Scientist: What surface does this nanobody cover on its target, the 1,4-alpha-glucan branching protein from Psychromonas?

The target sequence: MSIKKQYLKSKPEVKITFEIESKDAADADSISLLSEHNDWQTIEFKKLKSGKFKVAFNVSTATCEGFQYIFQVTNSTGEQSMLLPTGADNYVDNGMNDGGQNAVLKIA

The starting nanobody: QLQLVESGGGLVQAGGSMRLSCAASRNYDANYMGWHRQAPGKQRELVAKILSAATGAADSVKGRFTISRDNTKNTVYLQMNSLKVEDTAVYYCAALDLKEKTSYWGQGTQVTVSS

The predicted pose of the binder on its target:
Amino acid sequence: MSIKKQYLKSKPEVKITFEIESKDAADADSISLLSEHNDWQTIEFKKLKSGKFKVAFNVSTATCEGFQYIFQVTNSTGEQSMLLPTGADNYVDNGMNDGGQNAVLKIA
Amino acid sequence: QLQLVESGGGLVQAGGSMRLSCAASRNYDANYMGWHRQAPGKQRELVAKILSAATGAADSVKGRFTISRDNTKNTVYLQMNSLKVEDTAVYYCAALDLKEKTSYWGQGTQVTVSS
């Protein structure tokens, strides 16, 4: 699991890149990002020829101090579940009173 | 302002099935929806949750209970199979507005499982 932050010189933005292997994503056939930064709309990871999954997007450093996120994983039978990402800057309670957490990425 | 109304509860024999429905009073893009239950003398516990298409369930009901939603009807469902007497509880629908960090709760529906 890797997370890259690339701050742009020409704009108040950062390019965020998530990369993860299937073995670290419960052997998922597909992975999507669920994130506070876009009101929890799914963004599907692209499956690379290497078998890794990758997604990239830009976030405003002028308006965003950080965001919560979690992964949605889909297995070979089409079952969809939640996966808590590793390597986050912080973890917070997910608000569902189940002891679960969401990952947090710091931006500004 | 957001109201949640549960329906579908009642009496069922052990081993049976039942489906609960939770209708929202208006169009709501709830990010987290969930079912909780409270048995007599016990604390309220999460049973199942849904965010987008991703779901989770408590270990005690995993494989037996399934949460789903129909965004066109603003409705969340709980399909309960292989019911046990210990599943007897008041079941509550909840919506968590992740932006405002505000929870909305239904009034609850009684589920009674008889042996």

Colleague: It covers strands bearing Leu34, Gln72 and Met82, a loop carrying Asp39 and Trp40, and another running from Asn94 to Asp98. Numbering is sequential along each chain, with no antibody scheme. All structures and binding changes here are computed predictions, not observations.

Scientist: Binder Ala54 rests against target Gln72, Ser81 and Met82, its backbone hydrogen-bonding to Gln72, while binder Thr55 grazes target residues 80 to 82. Can you tell me whether Ala54Trp with Thr55Ile damages the interface?

Colleague: Yes, predicted binding suffers greatly. The variant has no reliable docked position. Tryptophan may be too large for alanine's niche, though either mutation could be responsible.

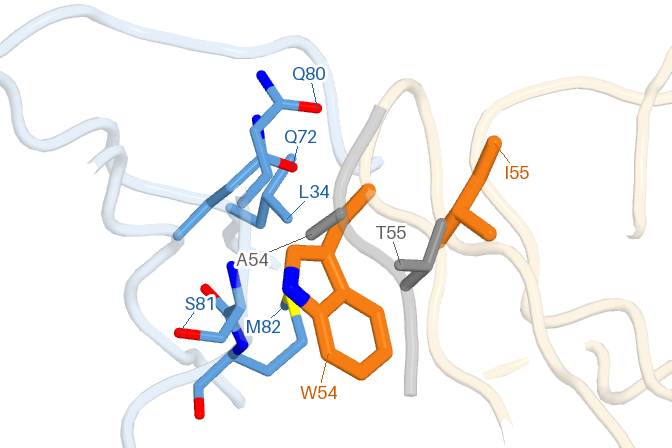
Ala54Trp and Thr55Ile, old side chains gray and new ones orange, with target Leu34, Gln72, Gln80, Ser81 and Met82 in blue. These views use one predicted model apiece and draw its polar contacts as dashes; the description keeps to bonds found in a majority of the models.

Scientist: Binder Asn31 lies against target Trp40, and binder Gly34 just reaches target Met96. Following Asn31Val and Gly34Leu, how does binding compare with the start?

Colleague: It is predicted to be far worse. No dependable arrangement emerges, so crowding by the added leucine is only a guess.

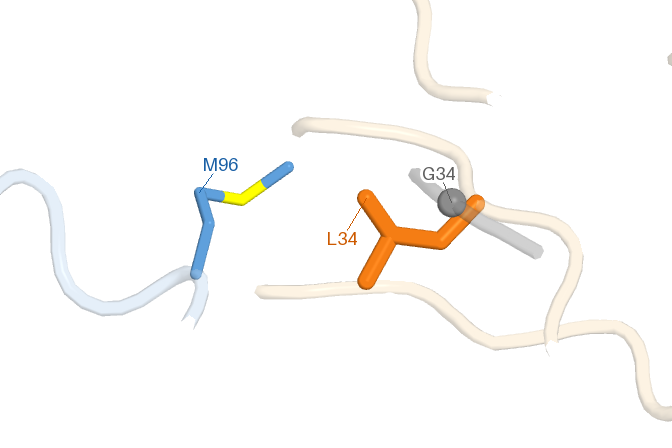
Gly34Leu beside target Met96.

Scientist: The backbone of binder Ala53 hydrogen-bonds to target Gln72. Explain briefly how Ala53Thr changes binding.

Colleague: It erodes predicted binding. Threonine only skims target Thr42, Gln72 and Gln80, and the bond disappears. Binder Leu51 and Ser52 also leave target Leu34, suggesting that the branched side chain displaces this loop, CDR2.

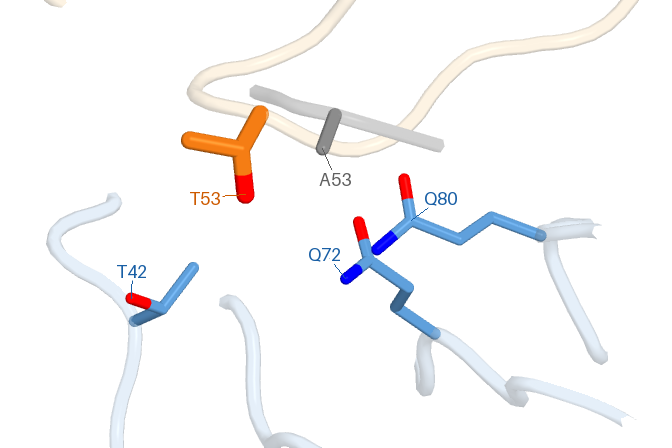
Ala53Thr with target Thr42, Gln72 and Gln80.

Scientist: In CDR3, binder Leu96 sits on target Gly95 and Met96. Does Leu96Tyr harm the interface?

Colleague: No, predicted binding benefits greatly, making this the best design so far. Tyrosine lies on target Asn94 and Gly95, while binder Tyr32 gains contact with target Asn94 and a hydrogen bond to target Asn102. Glycine leaves its backbone exposed, which probably suits a flat ring.

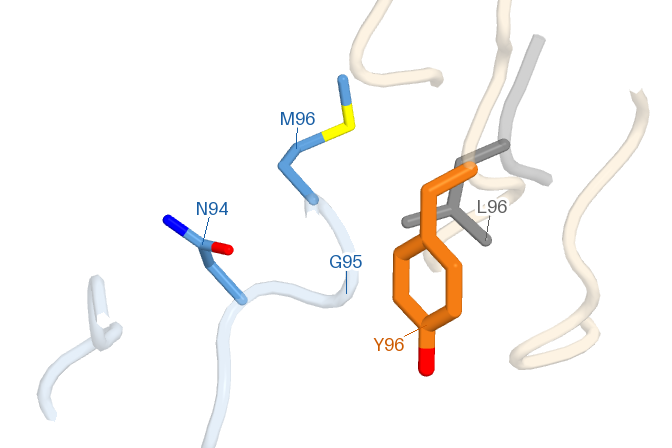
Leu96Tyr with target Asn94, Gly95 and Met96.

Scientist: Binder Leu51 touches target Leu34 and Trp40, and binder Leu98 shares that tryptophan. After Leu51Ile and Leu98Ile, how does the variant compare with the best design so far?

Colleague: It is expected to bind far worse. Both isoleucines reach target Trp40, but position 51 loses target Leu34, and both CDR2 backbone bonds to target Gln72 vanish. Binder Ser52 now bonds to target Trp40's backbone. Branching nearer the main chain may shift CDR2, although neither mutation is isolated.

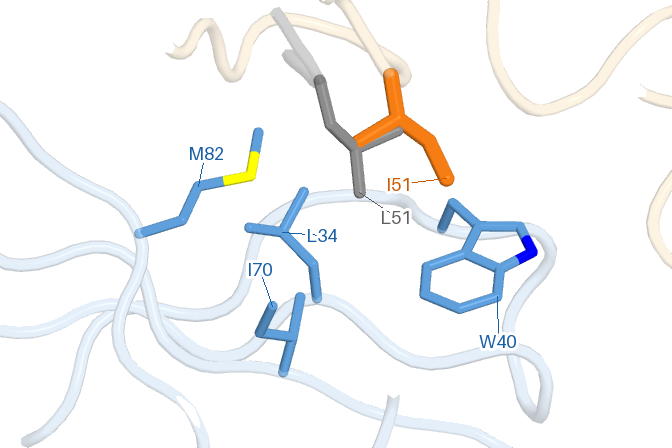
Leu51Ile among target Leu34, Trp40, Ile70 and Met82.

Scientist: Binder Ser52 leans on target Leu34. What does Ser52Gly do?

Colleague: It weakens modelled binding. Glycine hardly reaches target Leu34 or Trp40. Despite new contacts elsewhere, binder Leu51 loses target Leu34, and binder Ala53 loses its bond to target Gln72. Extra flexibility may loosen the loop.

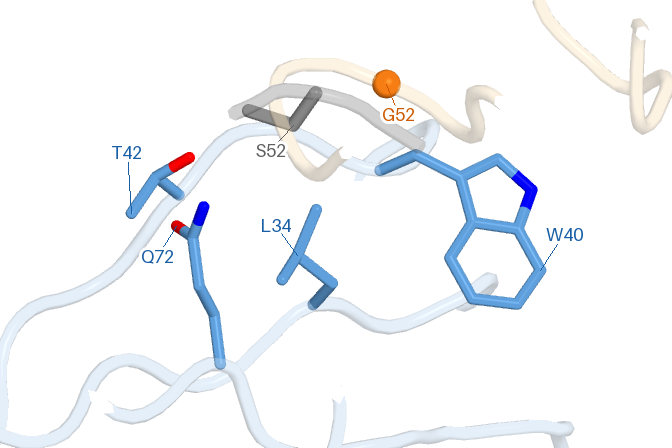
Ser52Gly with target Leu34, Trp40, Thr42 and Gln72.

Scientist: With binder Ser52 still on target Leu34 and binder Leu98 on target Trp40, would Ser52Val plus Leu98Pro damage the interface?

Colleague: Yes, computed binding suffers badly. Valine meets target Trp40 instead of Leu34, and proline merely brushes target Gln68. Losing leucine's cover of the tryptophan could matter, as could proline's constrained backbone, but valine may share the blame.

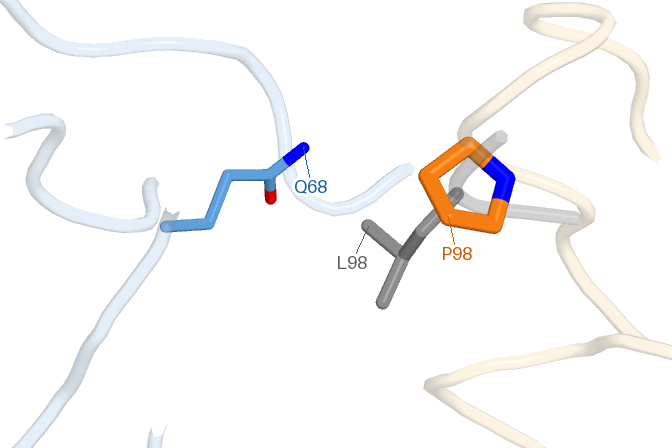
Leu98Pro near target Gln68, with the old binder laid onto the new pose.

Scientist: Binder Tyr28 and Ala57 have no lasting contact with the target. Following Tyr28Ile and Ala57Tyr, how does binding compare?

Colleague: It is predicted to be better, and both mutations join Tyr96 in the best design so far. Neither new residue steadily touches the target, so the contacts don't explain the gain.

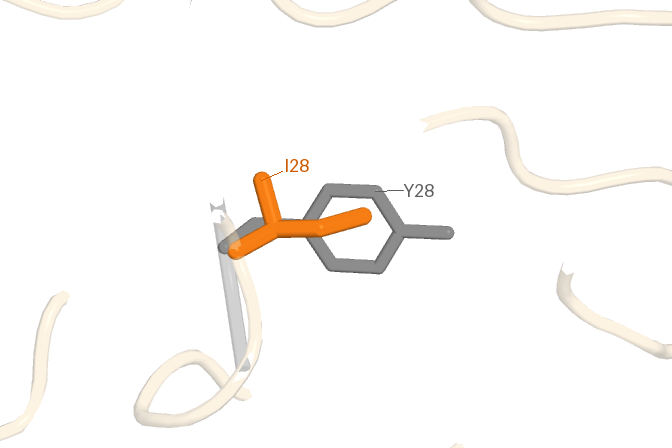
Tyr28Ile, with no target residue close enough to draw.

Scientist: Binder Gly34 grazes target Met96, and binder Leu98 rests on target Trp40. Briefly, how do Gly34Asp and Leu98Ile change binding?

Colleague: They sharply erode predicted binding. Isoleucine keeps the tryptophan contact, and aspartate meets target Met96 but sits close to target Asp98. Repulsion between those negative charges is plausible, though the isoleucine may also cost something.

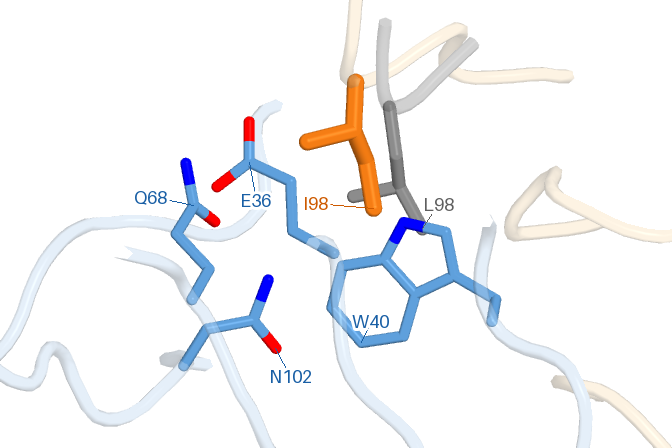
Leu98Ile with target Glu36, Trp40, Gln68 and Asn102.

Scientist: Binder Tyr96 covers target Asn94 and Gly95, while binder Leu98 touches target Trp40. Could you tell me whether Tyr96Phe with Leu98Tyr hurts?

Colleague: No, binding is expected to benefit, and both carry forward. Phenylalanine stays on target Gly95. The new tyrosine contacts target Trp40 and Gln68 and hydrogen-bonds to target Asn102 and the backbone of target Asn94. Binder Tyr32 gives up its own bond to Asn102, and binder Ala30 meets target Asp39. A ring with a polar tip seems suited to this mixed aromatic and polar patch.

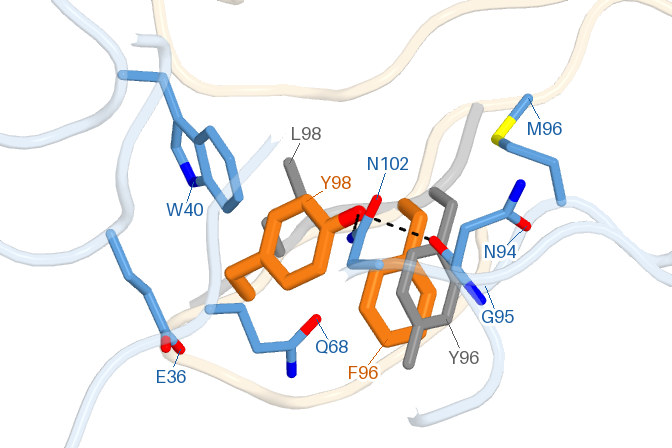
Leu98Tyr and Tyr96Phe with target Trp40, Gln68, Asn94, Gly95 and Asn102.

Scientist: Now binder Phe96 lies on target Gly95, with binder Gly34 still skimming target Met96. How does the variant with Gly34Thr and Phe96Gly compare?

Colleague: It is predicted to bind far worse, with no trustworthy placement. Removing the ring probably takes away support on the target loop, though threonine's share is unknown.

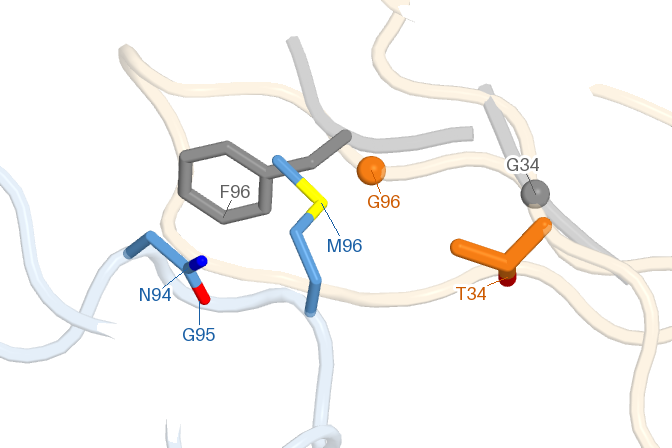
Phe96Gly and Gly34Thr with target Asn94, Gly95 and Met96.

Scientist: Binder Gly34 and Ile50 lightly touch target Met96 and Met82, respectively. Explain how Gly34Phe with Ile50Val changes binding.

Colleague: Modelled binding drops steeply. Binder Phe34 and Phe96 both press on target Met96, binder His36 loses its packing there, and valine has no steady contact. The added ring may disturb how the methionine is seated, but valine could contribute too.

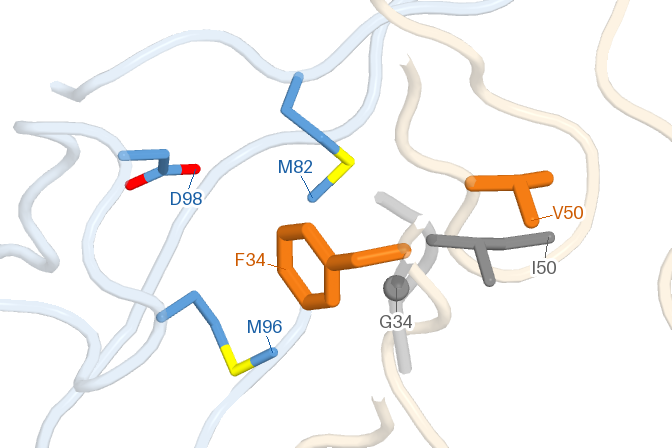
Gly34Phe and Ile50Val with target Met82, Met96 and Asp98.

Scientist: Binder Ser103 just reaches target Gly95. Does Ser103Gln damage the interface?

Colleague: No, predicted binding holds about level, so serine stays. Glutamine hydrogen-bonds to target Asn97 and the backbone of target Gly95, perhaps only replacing bonds otherwise made with water.

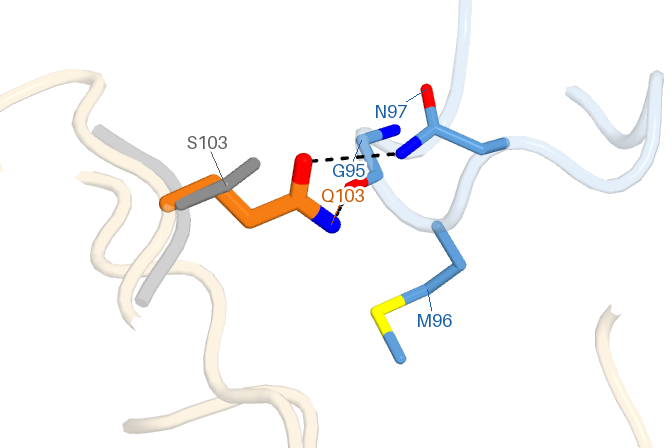
Ser103Gln with target Gly95, Met96 and Asn97.

Scientist: Binder Ile50 brushes target Met82, and binder Phe96 covers target Gly95. Following Ile50Val and Phe96Asp, how does binding compare?

Colleague: It is computed to be far worse, and the variant's position is uncertain. Aspartate offers no flat hydrophobic face and is costly to bury, a plausible cause, although Ile50Val is again present.

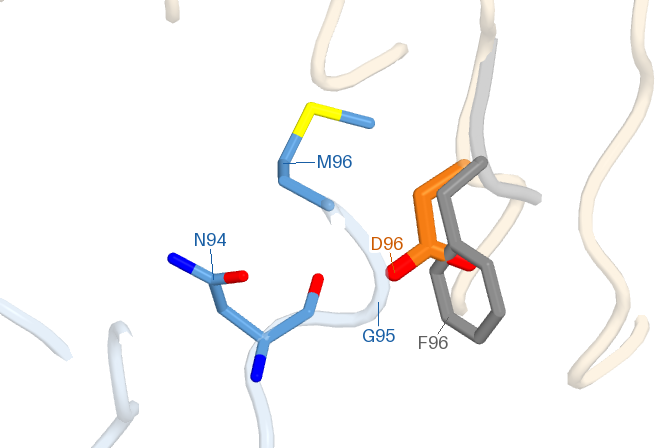
Phe96Asp with target Asn94, Gly95 and Met96.

Scientist: Binder Ala30 contacts target Asp39, and binder Phe96 remains on target Gly95. In short, what do Ala30Gly and Phe96Tyr do?

Colleague: They leave predicted binding about as is, and neither is kept. Glycine only grazes target Asp39 and Trp40, while tyrosine retains target Gly95. The ring apparently matters more than its hydroxyl.

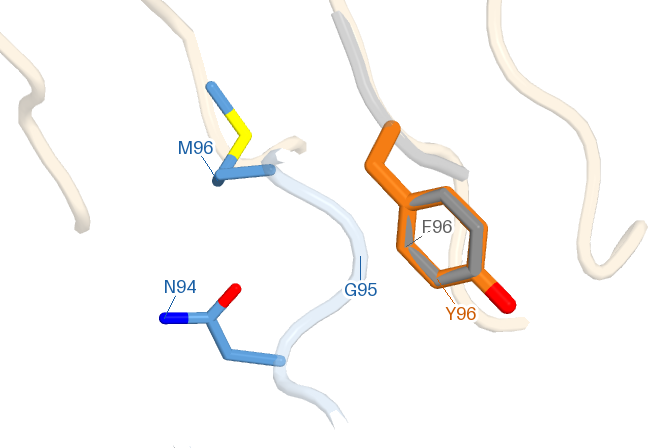
Phe96Tyr with target Asn94, Gly95 and Met96.

Scientist: Binder Tyr32 touches target Met82, Asn94 and Met96, the last of which binder Gly34 scarcely reaches. Would Tyr32Leu with Gly34Asn harm the interface?

Colleague: No, binding is expected to hold, and the best design so far is unchanged. Leucine keeps target Asn94 and Met96, while asparagine contacts Met96 and hydrogen-bonds to target Asp98. Binder His36 loses its hold on that methionine, but binder Ala94 and Phe96 now touch it, and binder Thr55 gains a backbone bond to target Met82. These changes may cancel out.

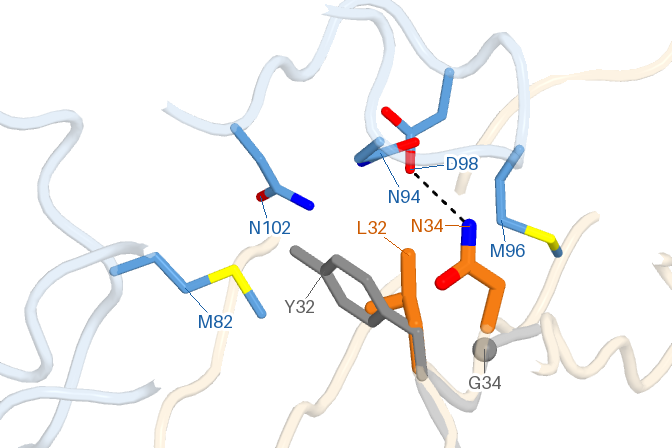
Tyr32Leu and Gly34Asn with target Met82, Asn94, Met96, Asp98 and Asn102.

Scientist: Binder Leu51 spans target Leu34 and Trp40, while binder Ala54 bonds to target Gln72 and nestles against target Ser81 and Met82. How do Leu51Gly and Ala54Asp change binding?

Colleague: They severely erode predicted binding, leaving no convincing docked arrangement. Presumably the pair strips away hydrophobic contact while forcing a charge into a tight space.

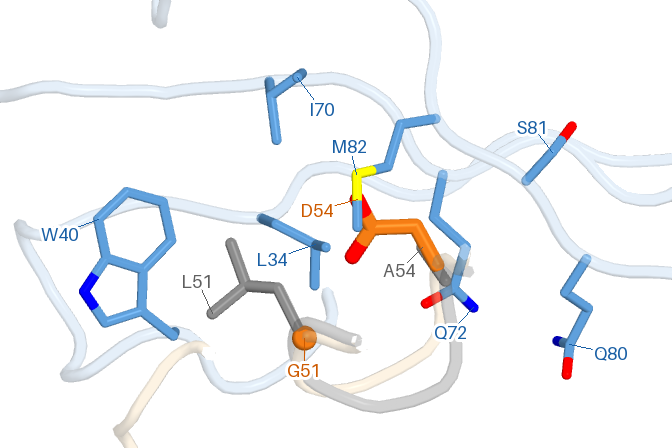
Ala54Asp and Leu51Gly, laid onto the earlier design's pose, with target Leu34, Trp40, Gln72, Ser81 and Met82.

Scientist: Which design ranks best overall?

Colleague: The one carrying Tyr28Ile, Ala57Tyr, Leu96Phe and Leu98Tyr. It is predicted to bind far better than the start, with a confidently modelled interface.

Its sequence: QLQLVESGGGLVQAGGSMRLSCAASRNIDANYMGWHRQAPGKQRELVAKILSAATGYADSVKGRFTISRDNTKNTVYLQMNSLKVEDTAVYYCAAFDYKEKTSYWGQGTQVTVSS

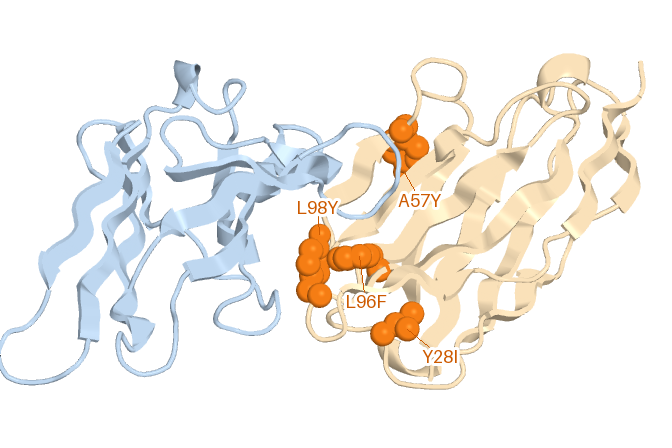
The whole final complex, target pale blue and binder pale orange, with side chains that differ from the start as orange spheres.

Scientist: So what does this target want from a binder?

Colleague: The predictions favor two aromatic residues in CDR3: phenylalanine or tyrosine at 96, over target Gly95, and tyrosine at 98, meeting target Trp40 while hydrogen-bonding nearby. The ring at 96 has the clearest support, since Leu96Tyr stands alone. Binder Ile28 and Tyr57 are favored as a pair, for reasons that remain unclear.

In CDR2, they favor Leu51 against target Leu34 and Trp40, followed by compact Ser52, Ala53 and Ala54, with the alanine backbones bonded to target Gln72. Binder Tyr32 and His36 hold target Met96. Binder Lys49 and Lys99 form salt bridges with target Asp98 and Asp39, respectively, though no variant tests them.

The predictions disfavor threonine at binder position 53 and glycine at 52. With less certainty, because the mutations come in pairs, they also argue against replacing Leu51, adding bulk or charge at 54, removing the ring at 96, or placing isoleucine or proline at 98. At binder position 34, glycine is the safest choice: asparagine is tolerated alongside Tyr32Leu, but the variants with leucine, aspartate, threonine or phenylalanine there are all expected to bind far worse.